# Mutating a minibinder against a DUF2513 domain-containing protein

The target is a DUF2513 domain-containing protein from Pseudomonadaceae, possibly a single domain of it. The site consists mostly of loops, where aromatic side chains sit among charged ones.

Target sequence: MSETNIDQFNEVTGEVFAHLYENFPIPVLLRPAMFGIMEHFEGEYDSWNGVTTGATPISKDEVIFGHTVQWLIDSGYLTSGKLPDGYRPEVRTFFDRSRLTAKGLEVLNAVPENLTQRDPIGQRLAQATKSGGKEILRSITTEALALGVQIAARTAGFPS

Starting minibinder, 94 residues: GKFYTKEEVRELLRELVEGPDDEEERKKRLKELLIYMDEDDLKEFVRMLDEKDDPYSDFLIELLFKYAGRYQDYYPDLFREVERRFRERIRRRQ

Folding the sequences together gives this model.
């Protein structure tokens, strides 16, 4: 259980990055259930009675998932398919045809030099998701996003 | 995070269409696969069911609509066409 929104953001980001890295360059679906997050149910429409029944409210975990993925898109780490015309959910939680951008791939292929680590960030994230080490997952994610900031600064013409 | 490759999803769909004996196992497998299927996987699944064209495949189409959930919101044209074809094939058998 994550304690803060930023902790949940980092966990979701790390898992999403790992999944996209392992499938790159094949576009894949991102949805909450793939990451152990319970999805709300919009209900079944009963055309006979003109009512919808069985709906459940969207949870905070699912809301954070949707906003996290959208932020990663807006920040240039991945792209996803468009929502169907006329579909305007309060929070988007299905992201089909998702794939890393050039920036996202550059970050995840980076091999930060240190005395003990030789694997690309993306591979380290994939390993962390399989081990269940949430603090490790958050730490590697923070490293990835910090590198993304450096790449953005370079593109904007700041001294590198 | 557990995930399936595109090839694994397709293999599991074929196994589902060929039919486990246990009805509850069929439901369980379809619900799991629906988490991982993209639009192309859904189209291939429907193609397999159209080819099989028997009461078992009818049952799987009914389950697909029952468990589609948010897929119907996201792929409305696909589900509309599947429903149209399903109604037509049921009518032909009567």

Initially, binder helix 2 rests on target Ala33 and Met34, while helix 4 meets target Glu42, Tyr87 and Phe94. Nothing here is measured: all structures and outcomes are computed predictions. Each variant is made from the template, meaning the best design so far, and compared with it.

## Histidine in place of Tyr75

Binder Tyr75, in a loop, only grazes target Asp96. Histidine here is predicted to preserve affinity, so the template stays.

His75 hydrogen-bonds to Asp96, and binder Tyr74 to the backbone of target Thr93, but binder Tyr71 loses its hydrogen bond to target Arg31. These changes may cancel out.

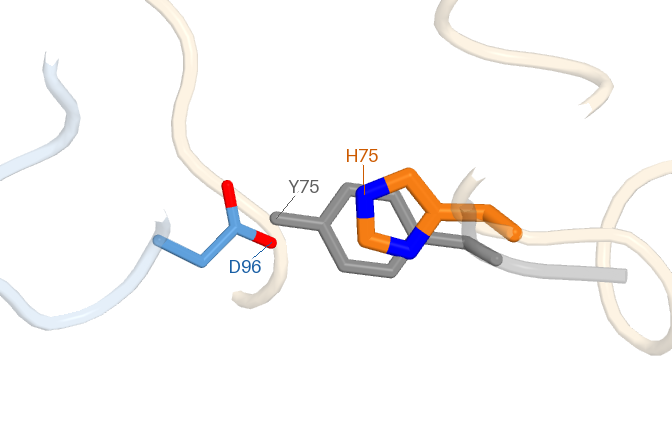
Histidine (orange) in place of binder Tyr75 (gray), with target Asp96 (blue). These views use one predicted model apiece and draw its polar contacts as dashes; the text follows the consensus of the predictions, so the two can differ.

## Threonine in place of Glu39

The binder's Glu39, in helix 3, brushes target Arg97. Threonine is expected to leave binding as is, and is not kept.

Its hydroxyl hydrogen-bonds to target Asp96, while binder Tyr74 gains and Tyr71 loses the same bonds as before. It looks like another even trade.

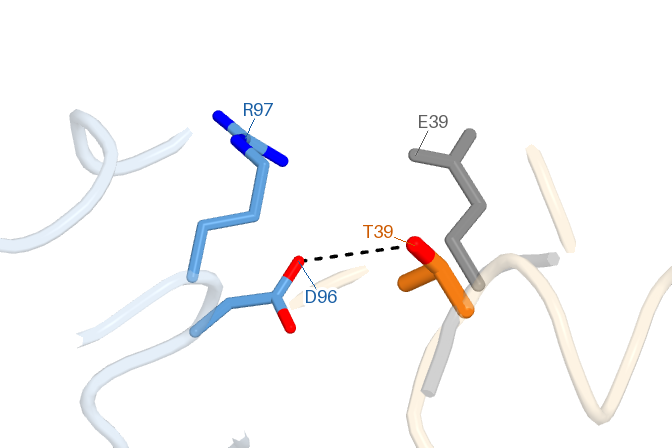
Threonine in place of binder Glu39, with target Asp96 and Arg97.

## Glycine in place of Glu39

Glycine removes that same side chain near target Arg97 altogether. In this variant the binder's predicted hold is about the same, and the template stands.

Gly39 hardly reaches target Asp96. Binder Phe3 settles against target Met34, while binder Asp38 nears the like-charged Asp96. Position 39 apparently contributes little.

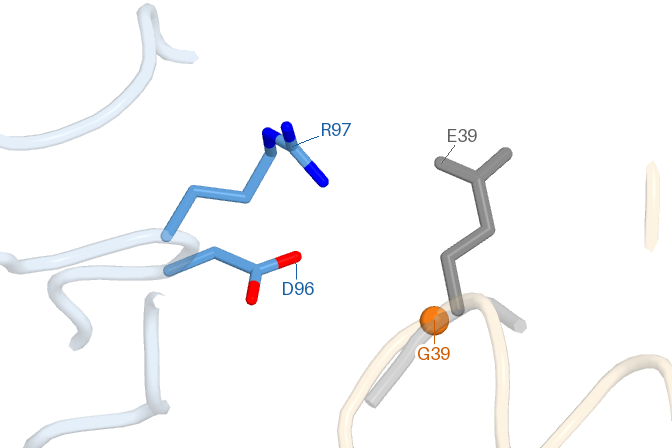
Glycine in place of binder Glu39, with target Asp96 and Arg97.

## Arginine in place of Gln72

Binder Gln72, in helix 4, has no lasting target contact. Arginine is predicted to enhance affinity, and this variant becomes the template.

Arg72 lies against target Tyr45, and a long, flat-ended cation plausibly suits that ring. The binder also shifts, so other contacts may contribute: its Phe3 meets target Met34, and its Glu39 forms a salt bridge with target Arg97.

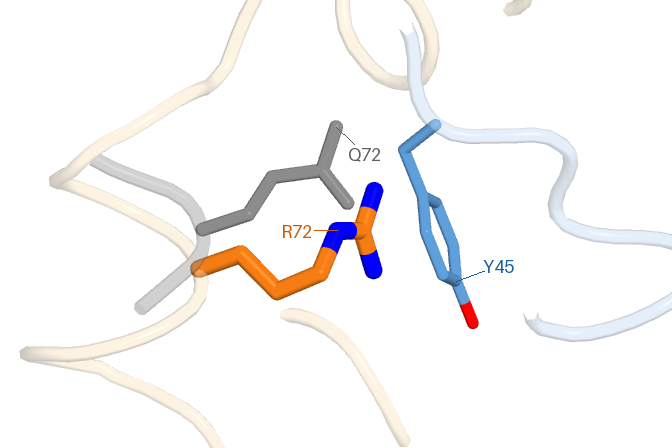
Arginine in place of binder Gln72, with target Tyr45.

## Serine in place of Tyr71

Binder Tyr71, in helix 4, leans on target Phe94. Serine is expected to make little difference to binding, and is not adopted.

Ser71 only skims target Arg31 and Phe94. New hydrogen bonds, from binder Arg70 to target Tyr87 and binder Tyr74 to the target's Thr93 backbone, may offset the missing ring and the salt bridges lost elsewhere.

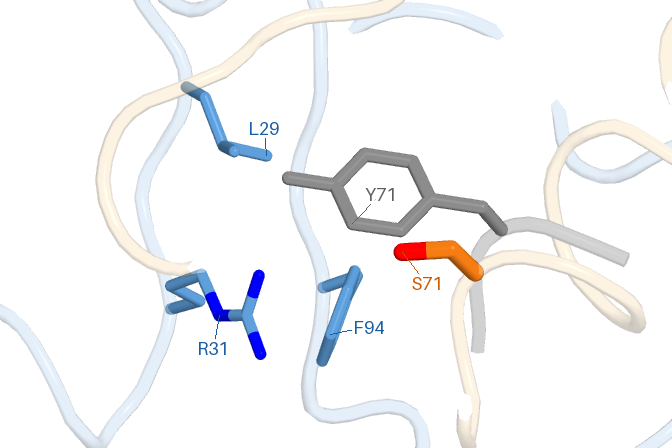
Serine in place of binder Tyr71, with target Leu29, Arg31 and Phe94.

## Glutamate in place of Lys2

Binder Lys2, in the N-terminal loop, has a glancing contact with target Met34. With glutamate, the modelled hold is essentially unchanged, so lysine stays.

Glu2 finds no stable partner, and binder Tyr71 comes off target Phe94. Position 2 is probably too peripheral for its charge to matter.

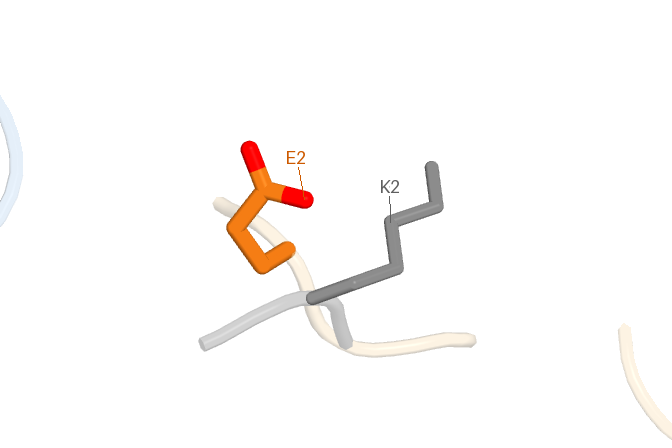
Glutamate in place of binder Lys2, with no target residue near enough to draw.

## Tyrosine in place of Glu83

Binder Glu83, in helix 5, sits against target Ser47. Tyrosine is predicted to reduce affinity and is dropped.

Tyr83 makes no consistent target contact, and binder Arg87 loses its hydrogen bond to the Ser47 backbone. The ring may keep helix 5 from seating there.

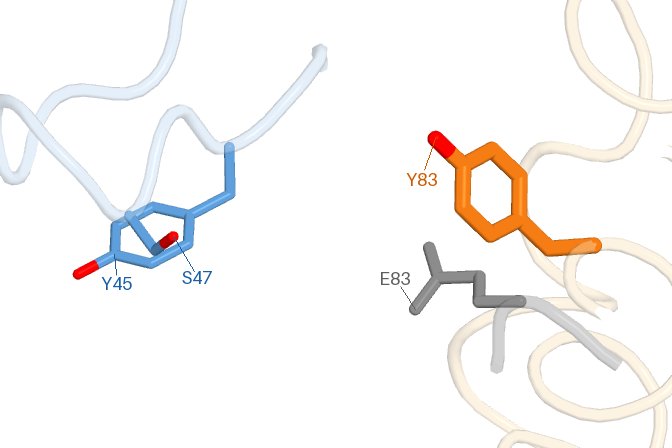
Tyrosine in place of binder Glu83, with target Tyr45 and Ser47.

## Tryptophan in place of Phe65

Binder Phe65, in helix 4, just reaches target Tyr45. Tryptophan is expected to weaken binding, so phenylalanine remains.

Trp65 does not engage the target. Binder Tyr75 leaves target Phe94, and binder Arg87 again loses its bond to target Ser47, suggesting that the larger ring disturbs the wider fit.

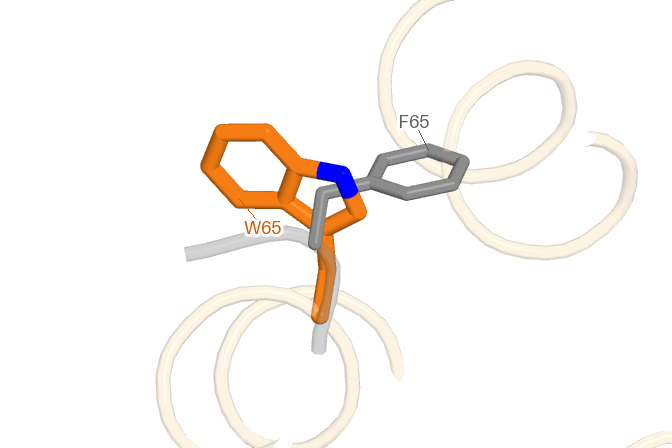
Tryptophan in place of binder Phe65, with no target residue near enough to draw.

## Methionine in place of Arg70

Binder Arg70, in helix 4, forms salt bridges with target Glu39, Glu42 and Glu62. It also hydrogen-bonds to target His40 and Thr93, rests on Phe94 and lies near the like-charged Arg31. In the methionine variant the predicted hold is weaker, and arginine stays.

No reliable bound arrangement emerges, so there are no new contacts to read. Presumably a neutral, hydrophobic side chain cannot satisfy this acidic cluster.

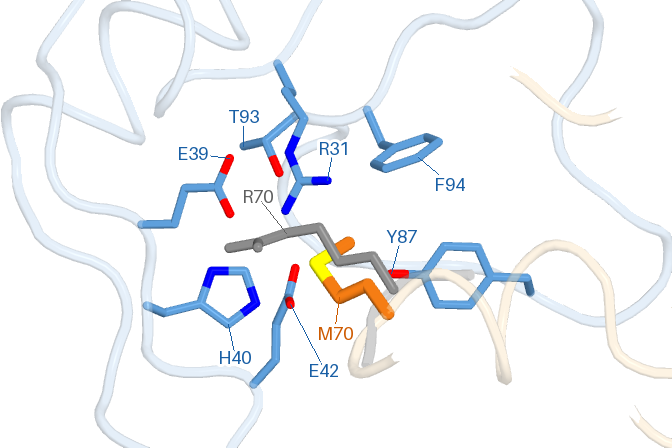
Methionine in place of binder Arg70, with target Arg31, Glu39, His40, Glu42, Tyr87, Thr93 and Phe94.

## Lysine in place of Arg87

Binder Arg87, in helix 5, hydrogen-bonds to the target's Ser47 backbone and contacts Trp48. Lysine is predicted to enhance affinity greatly, and joins the template.

Lys87 keeps those interactions and also nestles against Ser47, while binder Tyr74 picks up target Arg92. The slimmer cation may fit this loop better, though such modest changes hardly explain so large a gain.

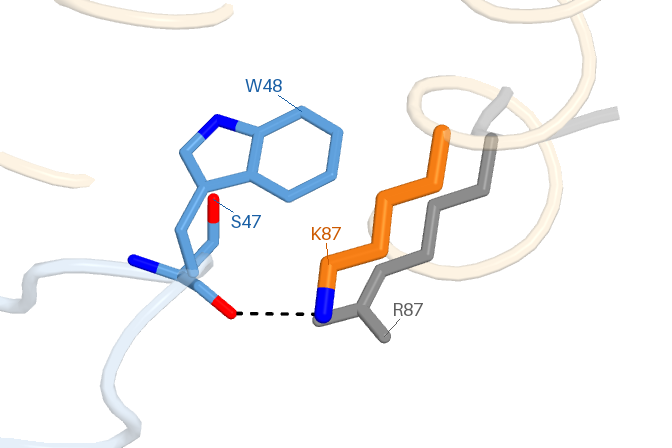
Lysine in place of binder Arg87, with target Ser47 and Trp48.

## Phenylalanine in place of Gly69

Binder Gly69, in helix 4, makes marginal contact with target Glu42. Phenylalanine is expected to weaken binding severely and is discarded.

Phe69 still only grazes Glu42. Binder Glu39 loses its salt bridge to target Arg97, and binder Arg70 its packing against the target's Glu39. Bulk beside Arg70 probably disturbs how the helix sits.

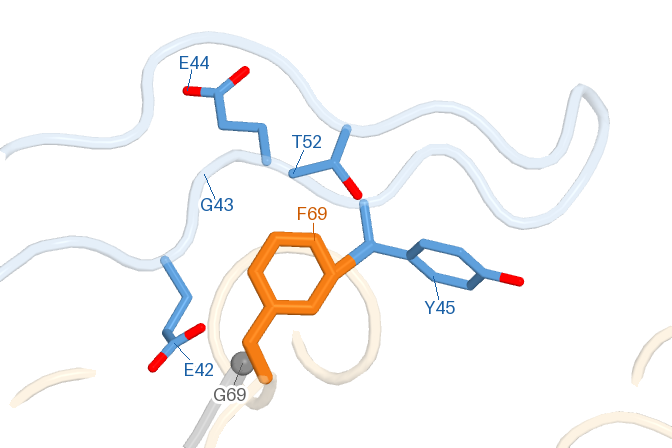
Phenylalanine in place of binder Gly69, with target Glu42, Gly43, Glu44, Tyr45 and Thr52.

## Lysine in place of Asp73

Binder Asp73, in helix 4, touches target Tyr87 and lies close to Glu42, another acid. In the lysine variant the computed hold is stronger, and the mutation is carried forward.

Lys73 keeps the Tyr87 contact and forms a salt bridge with Glu42, taking over from binder Arg70 in packing against it. Turning repulsion into attraction is the likely benefit.

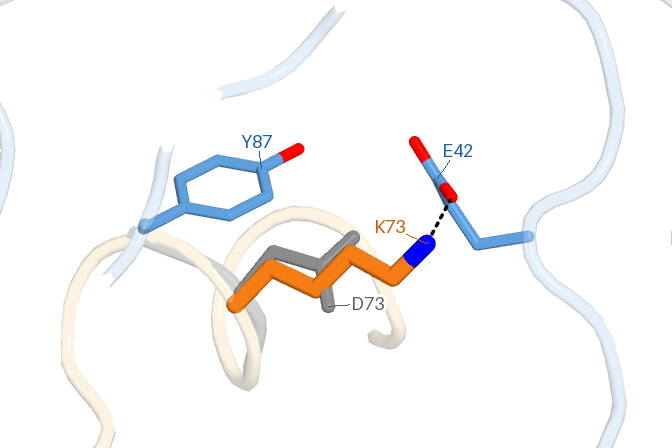
Lysine in place of binder Asp73, with target Glu42 and Tyr87.

## Phenylalanine in place of Ile61

Binder Ile61, in helix 4, has no regular partner on the target. Phenylalanine is predicted to preserve affinity and is not retained.

Phe61 has none either. Binder Phe65 lets go of target Tyr45, but binder Lys66 takes over the backbone hydrogen bond and binder Tyr67 meets target Glu44, which may compensate.

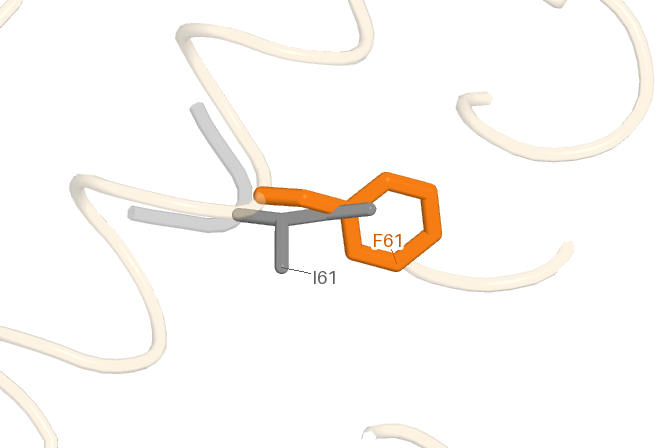
Phenylalanine in place of binder Ile61, with no target residue near enough to draw.

## Phenylalanine in place of Tyr75

In the current template, binder Tyr75 lies against target Phe94 and Asp96 and hydrogen-bonds to the latter. Phenylalanine is expected to leave binding as is, so tyrosine stays.

Phe75 keeps the packing without the bond, suggesting that the hydroxyl is dispensable. Binder Tyr67 and Phe86 lose touch with target Phe41 and Trp48, respectively, at no apparent cost.

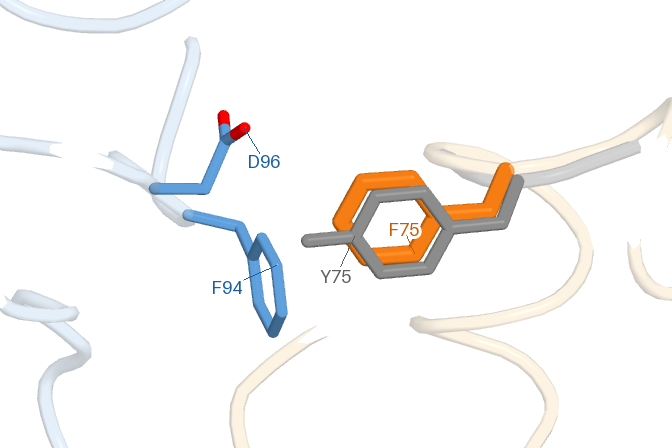
Phenylalanine in place of binder Tyr75, with target Phe94 and Asp96.

## Tyrosine in place of Leu34

Binder Leu34, in helix 2, hydrogen-bonds through its backbone to target Arg31. With tyrosine, the modelled hold is weaker, and leucine remains.

Tyr34 keeps that bond and presses on Arg31, which loses its hydrogen bond to binder Tyr71. Crowding is possible, but earlier variants lose that bond harmlessly, so the contacts leave this result unexplained.

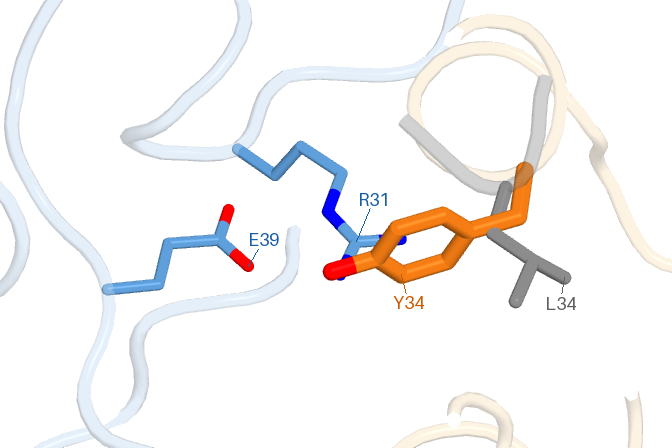
Tyrosine in place of binder Leu34, with target Arg31 and Glu39.

## The resulting design and what the target wants

The best design carries arginine in place of Gln72, lysine in place of Asp73 and lysine in place of Arg87. It is predicted to bind far better than the start, with a confidently modelled interface.

Final sequence: GKFYTKEEVRELLRELVEGPDDEEERKKRLKELLIYMDEDDLKEFVRMLDEKDDPYSDFLIELLFKYAGRYRKYYPDLFREVERRFKERIRRRQ

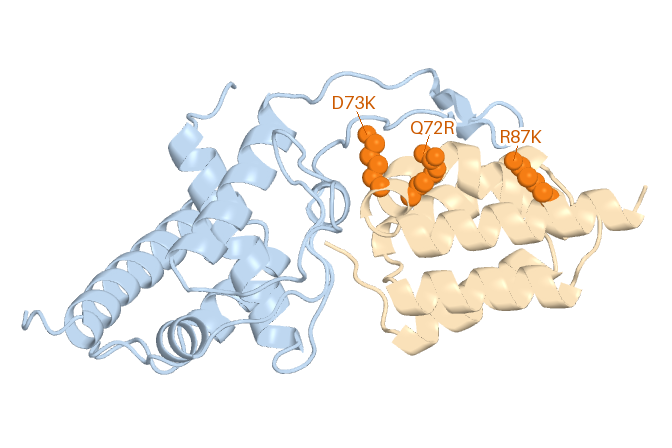
The final complex, with the target pale blue, the binder pale orange and the mutated side chains as orange spheres.

The predictions favor positive charge on binder helix 4: arginine at 70 for target Glu39, Glu42 and Glu62, lysine at 73 for Glu42, and arginine at 72 against Tyr45. On helix 5, they favor glutamate at 83 and lysine at 87, facing target Tyr45, Ser47 and Trp48.

Hydrophobic packing surrounds these contacts, though most of it is untested by mutation. Binder Phe3, Ile35 and Tyr36 cover target Met34, binder Tyr74 and Tyr75 meet target Phe94, and binder Phe86 and Ile90 rest on target Trp48.

Binder positions 2, 39, 61, 71 and 75 tolerate the mutations tried. The predictions argue against losing the charge at 70, placing an acid at 73, or putting bulkier aromatics at 34, 65, 83 and especially 69.